The target is DNA-directed RNA polymerase subunit Rpo8 from Sulfuracidifex metallicus.

Target sequence: MLNTIDGLNEQCEITSINKGTLKGILLVEMHCEKREIIFDIVNDINTFTEKEKVNVVLSKIRPEFGPEDFCGHGYIVTQKKNESGLVTIISIFGLLVKIIDKDDNNLIKDTNLNIMDHIYFCVKKAK

Starting binder: MDEEDELIIRVIAMQIQFKSPKFDYKKIKEENPNFKKFKSVEALEKFFKDMFEEILELLKKLES

This is the structural model for those sequences.
Amino acid sequence: MLNTIDGLNEQCEITSINKGTLKGILLVEMHCEKREIIFDIVNDINTFTEKEKVNVVLSKIRPEFGPEDFCGHGYIVTQKKNESGLVTIISIFGLLVKIIDKDDNNLIKDTNLNIMDHIYFCVKKAK
Amino acid sequence: MDEEDELIIRVIAMQIQFKSPKFDYKKIKEENPNFKKFKSVEALEKFFKDMFEEILELLKKLES
């Protein structure tokens, strides 16, 4: 059996940025090849815009990142199925990352990740 | 996922992470590049405490 890739590295496009429920927090929604990703970002530190192409990384090891990138270190809280699909939830101290798998994809099974793993979630500018 | 479930997940997740024996706002600021942009450790601490209180207030409203 080949090593599964530890984590995720996938190109995505930001499709919307909206105010979230919590004060000073934006919801950034991205469409990727195998999934949708919606994450919380503090409004004051956001560098992203709609239609921007980005590279999303999930990694147990701290990745390289630049000053305009988003990177947080949190843990995988749970995975649950709902009407939108199979949803994996990561918490960065209460700021959530929701990863919604399309079709029969399963982030946890496909990436050698587990519930309660500590993980870096990064959204990196293209180039 | 509905609003109440999401808020409950936030509370539980925050309790787990903030109760860690090695929890340290300075370390969190250093380990999380976007938190590094907060003006100070005190500003980061206030942000999380205010957020946690807001989540509890929203949950209280949903119970009524």

Nothing here is measured in a lab; every structure and outcome is a computer prediction.

Trial 1 changes the starting binder, our first baseline, from E to F at position 6 and I to Y at position 9. In the first helix, E6 touches target L96 and forms a salt bridge with target K98, while I9 rests against target I89. What is the expected effect on binding?

Result: Binding is expected to diminish greatly. F6 touches target I89, L96 and K98, and Y9 hydrogen-bonds to target K80, but the salt bridge disappears, as do binder Q17's hydrogen bonds to target S91. The lost charge pair, the bulky rings, or both may be responsible.

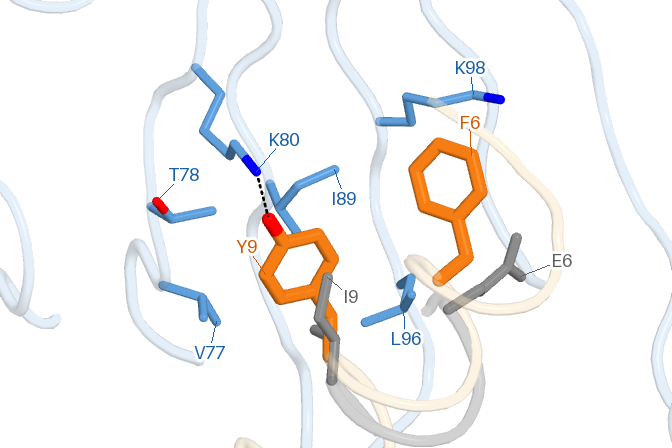
E6F and I9Y near target I89, L96 and K98, with old side chains gray, new ones orange and target residues blue. Dashes in these pictures mark polar contacts in a single prediction; the text goes by what most predictions agree on, which may be fewer bonds.

Trial 2 changes F to A at position 18 and F to L at position 23. Both rings, in the first helix and the following loop, lie against target F93. Would you keep this variant or drop it?

Result: Drop it; predicted binding suffers. Neither replacement holds contact with the target, and binder Q17 again loses its bonds to target S91. Smaller side chains probably leave target F93 less well enclosed.

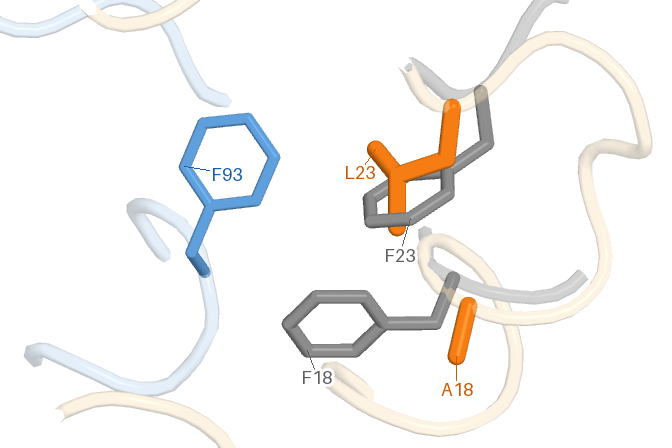
F18A and F23L beside target F93.

Trial 3 changes Q to E at position 17 and P to G at position 33. Q17 hydrogen-bonds to target S91 and the backbone of S91 and F93; P33, in the third helix, touches target F65 and C71. How does this compare with the baseline?

Result: It probably matches the baseline. E17, lacking an amide hydrogen to donate, loses the bond to the target S91 backbone but keeps the others, while G33 only grazes its neighbors. These losses appear tolerable.

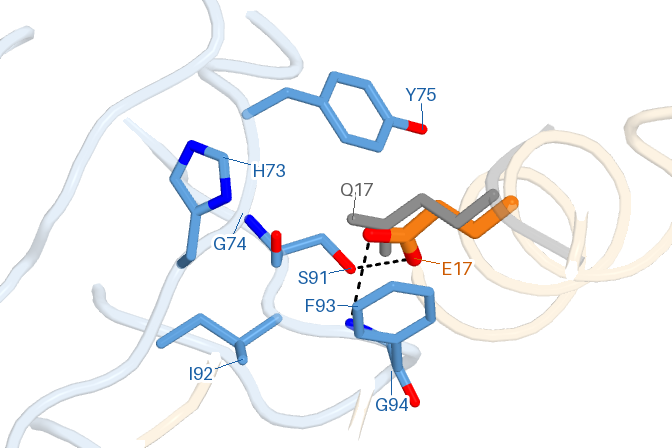
Q17E with target Y75, S91 and F93.

Trial 4 changes I to R at position 28 and P to K at position 33. I28, in the second helix, touches target F93, and P33 meets target F65 and C71. Does the variant retain less predicted affinity?

Result: Yes, it retains less. R28 still touches target F93, and K33 gains hydrogen bonds to the target backbone at P67, D69 and C71. Binder F35 and F47, however, lose target L95 and I25, respectively. Placing charges beside hydrophobic surfaces may cost more than the new bonds repay.

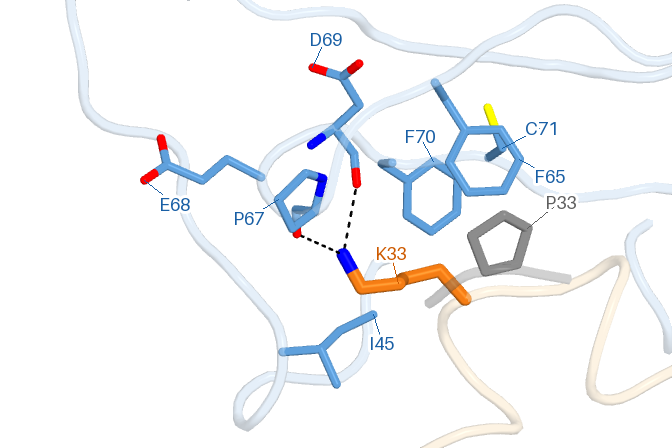
P33K among target I45, P67, D69, F70 and C71.

Trial 5 changes M to H at position 14 and E to L at position 54. M14 lies against target G94; E54, in the fourth helix, touches target L22 and K23 and hydrogen-bonds to the K23 backbone. Would this hurt the binder's grip?

Result: Yes, it is predicted to weaken binding sharply. H14 merely brushes target F93, and L54 keeps its neighbors but loses the hydrogen bond. Either the lost close fit at 14 or the lost polar anchor at 54 could explain this.

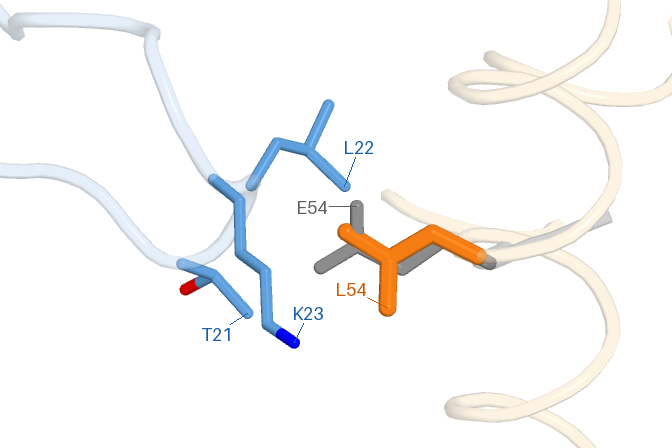
E54L beside target L22 and K23.

Trial 6 changes F to Y at position 48, where the fourth helix meets target F93. What effect on binding would you expect?

Result: It is expected to diminish binding. The added hydroxyl hydrogen-bonds to the backbone of target I92 and F93, but binder F35 loses contact with target I92. A polar group probably fits poorly in this hydrophobic cluster, even with bonding partners.

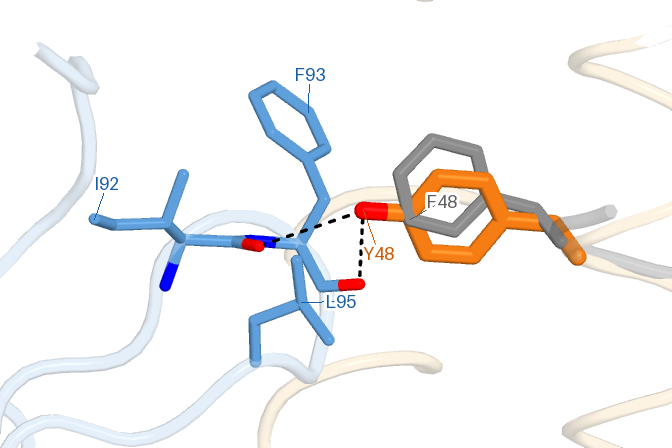
F48Y with target I92, F93 and L95.

Trial 7 changes R to H at position 10 and F to I at position 23. R10 forms a salt bridge with target D40, touches target L22 and L96, and bonds to the target G94 backbone. F23 touches target F93. Keep or drop?

Result: Drop it; predicted binding suffers badly. H10 retains target G94 and L96 but loses D40 and L22, and I23 falls out of contact. Histidine, shorter and mostly uncharged, is probably a poor substitute for arginine, though the missing ring at 23 may contribute.

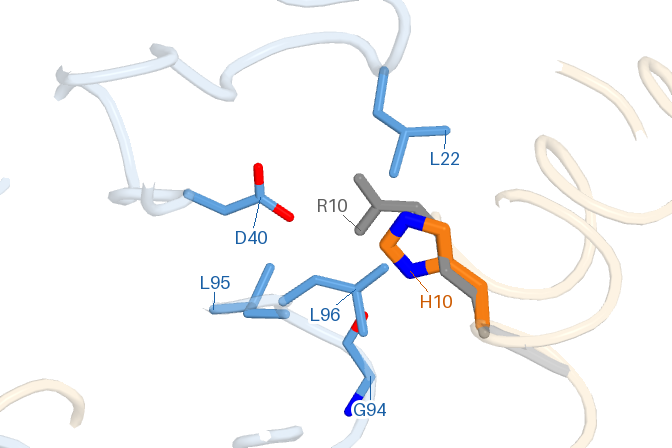
R10H among target L22, D40, G94 and L96.

Trial 8 changes I to R at position 16 and D to S at position 24. I16, in the first helix, touches target Y75, while loop residue D24 makes no lasting target contact. How does this variant compare?

Result: It probably outperforms the baseline, and both changes carry forward. R16 keeps target Y75 and also reaches target M116, while S24 stays off the interface. Arginine's length and ability to lie against an aromatic ring may help, but an indirect benefit from S24 is also possible.

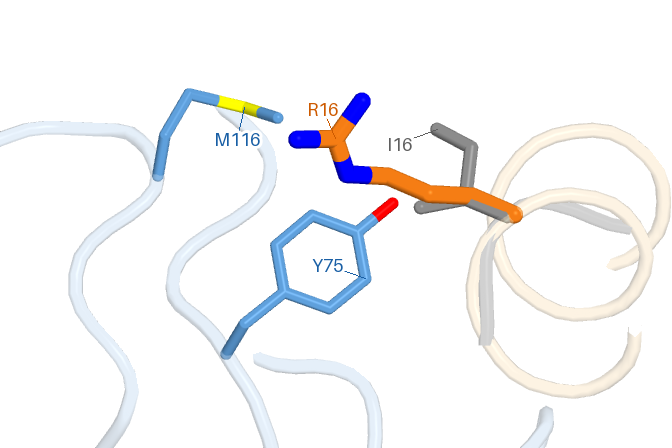
I16R with target Y75 and M116.

Trial 9 changes M to L at position 51, in the fourth helix, where methionine touches target L22, G94 and L95. Is predicted affinity lower?

Result: No, it stays about the same, and the baseline stands. L51 touches only target L22, suggesting that a hydrophobic side chain here need not reach the other residues.

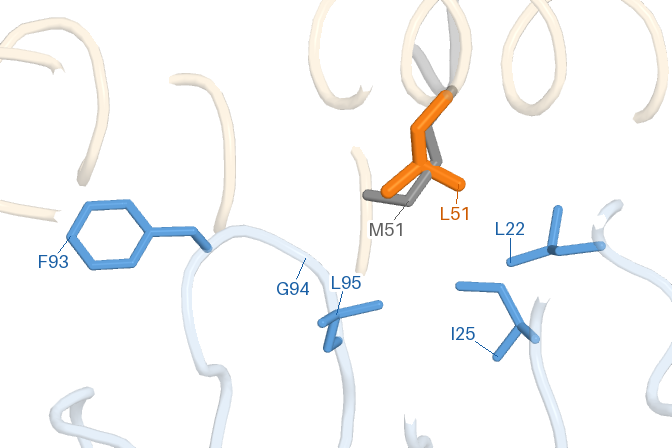
M51L near target L22, G94 and L95.

Trial 10 changes E to D at position 6 and A to W at position 13. E6 pairs with target K98, and A13 sits against target Y75. Would the grip suffer?

Result: No, modelled binding holds steady, so neither change is adopted. D6 preserves the salt bridge. W13 spreads across target Y75, V77, S91 and M116, but binder R16 loses Y75 and M116. The tryptophan seems to take over surface that was already covered.

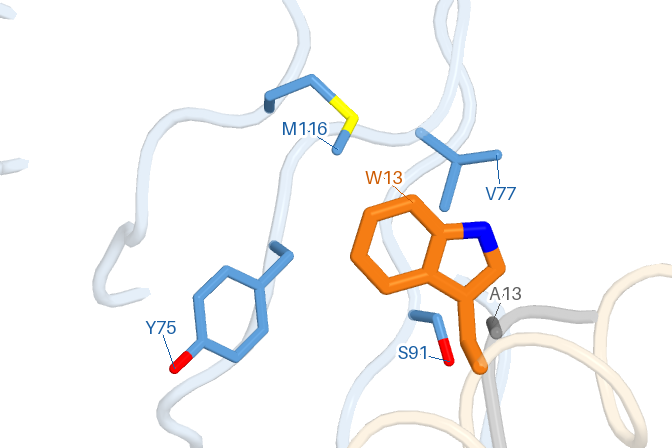
A13W with target Y75, V77, S91 and M116.

Trial 11 changes E to R at position 3 and R to H at position 10. E3 only skims target T21, whereas R10 pairs with target D40 and touches target L22, G94 and L96. What is the expected effect?

Result: Binding is expected to fall steeply. R3 remains peripheral, and H10 again loses target D40 and L22. Both variants carrying H10 fare very poorly, which points toward the loss of arginine, although neither tests it alone.

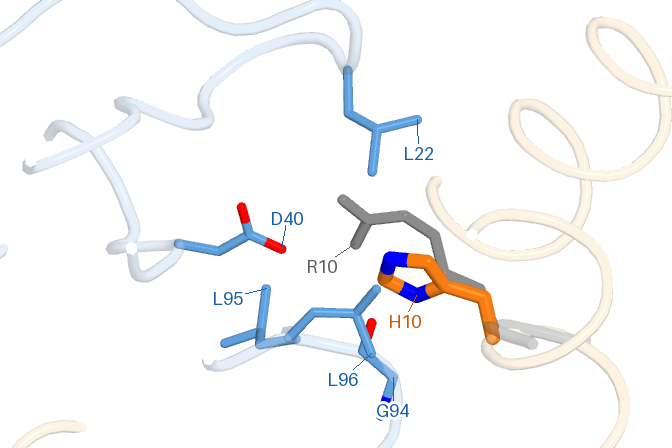
R10H near target L22, D40, G94 and L96.

Trial 12 changes R back to I at position 16 and M to W at position 51. R16 touches target Y75 and M116; M51 touches target L22, G94 and L95. Would you keep this one?

Result: Drop it; computed binding suffers. I16 gives up target M116, while W51 keeps methionine's contacts and adds target I25. Reversing position 16 may undo an earlier gain, or tryptophan may crowd its site.

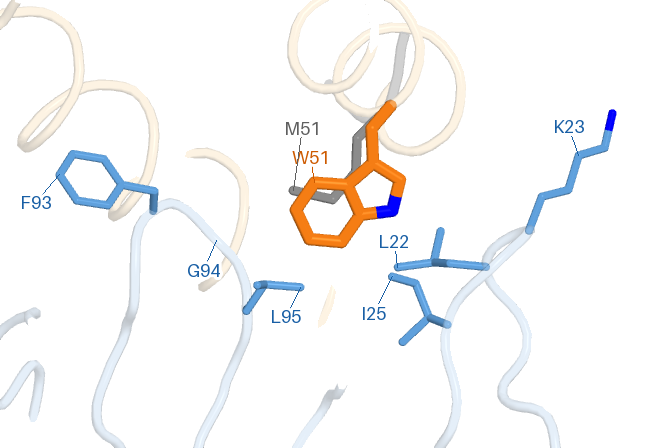
M51W among target L22, I25, G94 and L95.

Trial 13 changes E to D at position 6 and P to V at position 33. E6 pairs with target K98, and P33 touches target F65 and C71. How does this measure up?

Result: It probably matches the baseline, which stays. D6 again keeps the salt bridge, so either acid seems adequate. V33 trades target F65 for F70 and forms a backbone hydrogen bond with target C71, apparently an even exchange.

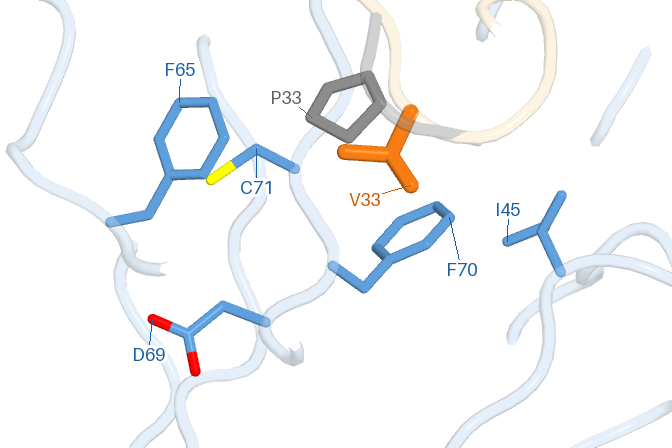
P33V near target F65, F70 and C71.

Trial 14 changes I to A at position 28 and L to I at position 59. I28 touches target F93, while L59, in the fourth helix, lies off the interface. Does predicted affinity decline?

Result: No, it rises, and both changes enter the baseline. A28 still touches target F93, and I59 remains out of contact. Binder F35 now meets target F93, binder F48 meets target L95, and binder M51 meets target I25. The pair may let the helices settle closer to this hydrophobic surface.

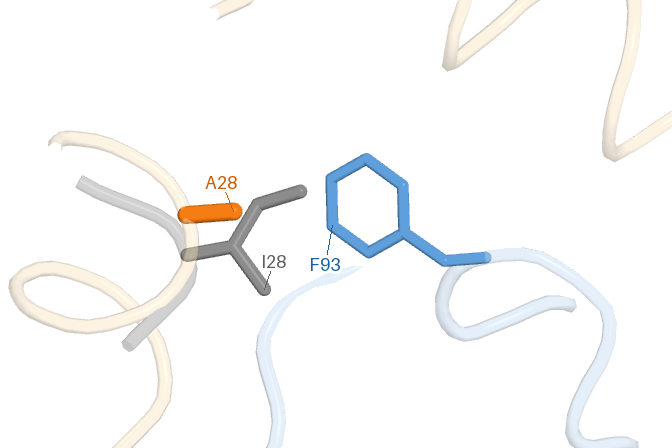
I28A beside target F93.

Trial 15 changes L to Q at position 58, in the fourth helix, where leucine only grazes target T21 and L22. Would this loosen the grip?

Result: No, predicted binding holds steady, and the baseline is unchanged. Q58 hydrogen-bonds to the target T21 backbone, but at this edge the bond may simply replace one with water.

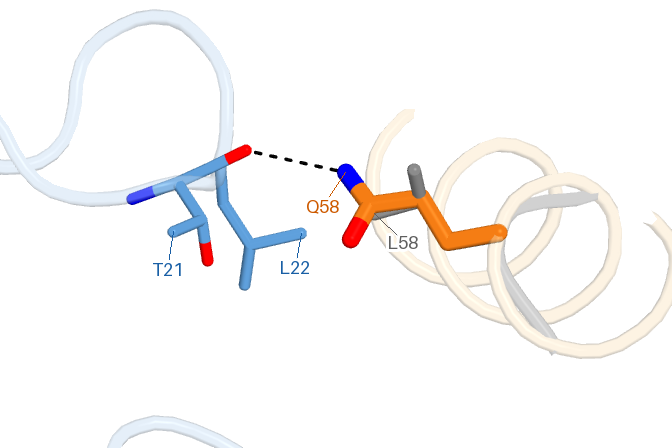
L58Q near target T21 and L22.

Trial 16 changes N to L at position 34, in the third helix. In the baseline, N34 touches target F70 and C71 and shares a backbone hydrogen bond with C71. What would you expect for binding?

Result: It is expected to enhance binding, and L34 carries forward. Leucine keeps the backbone bond and the contact with target F70. No new contact explains the gain, but a nonpolar side chain probably suits the neighboring ring better than an amide.

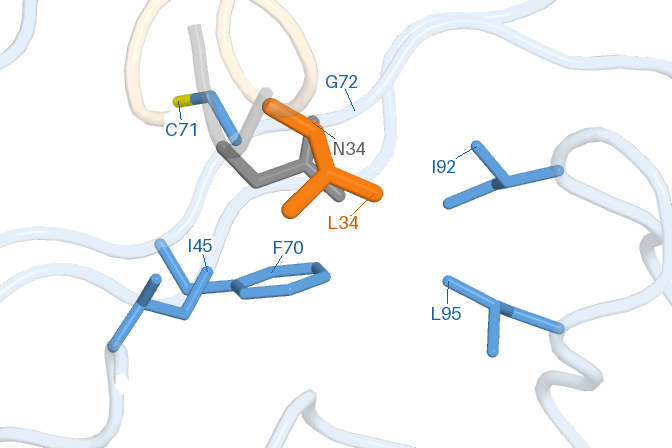
N34L with target F70 and C71.

Trial 17 changes E to K at position 31 and F to L at position 48. The backbone of E31, in the second helix, hydrogen-bonds to target R62, and F48 touches target F93 and L95. Keep or drop?

Result: Either way; predicted binding hardly shifts, and the baseline stays. K31 loses contact, and L48 only brushes target F93. Set beside the tyrosine trial, this suggests that position 48 tolerates a smaller nonpolar group more readily than an added hydroxyl.

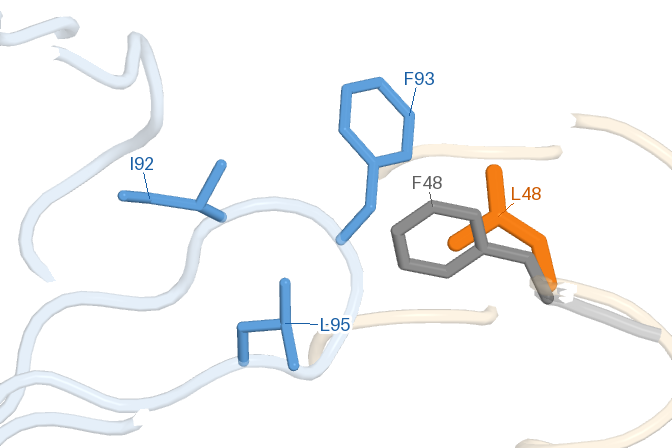
F48L near target F93 and L95.

The best design comes from trial 16 and combines I16R, D24S, I28A, N34L and L59I. It is predicted to bind far better than the starting binder, with a confidently modelled interface.

Final binder: MDEEDELIIRVIAMQRQFKSPKFSYKKAKEENPLFKKFKSVEALEKFFKDMFEEILELIKKLES

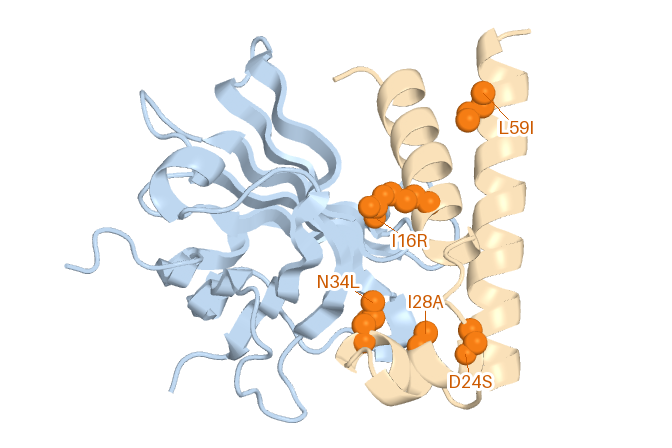
The final complex, with the target pale blue, the binder pale orange and side chains that differ from the start as orange spheres.

The predictions favor a hydrophobic center with well-placed polar anchors. Binder F18, F23, F35 and F48 surround target F93, while binder F47 and M51 cover the patch around target I25. Leucine is tolerated at 48 or 51, and leucine at 34, against target F70, gives the only gain traced to a single change.

Around that center, they favor arginine at 10 for target D40, an acid at 6 for target K98, and glutamine or glutamate at 17 for target S91. Paired changes also support arginine at 16, beside target Y75 and M116, a small residue at 28, and retaining M14 and E54.

The predictions argue against histidine at 10, a hydroxyl at 48, rings at both 6 and 9, shrinking 18 and 23 together, and positive charges at both 28 and 33. Extra hydrogen bonds or larger side chains bring no reliable predicted gain on this target.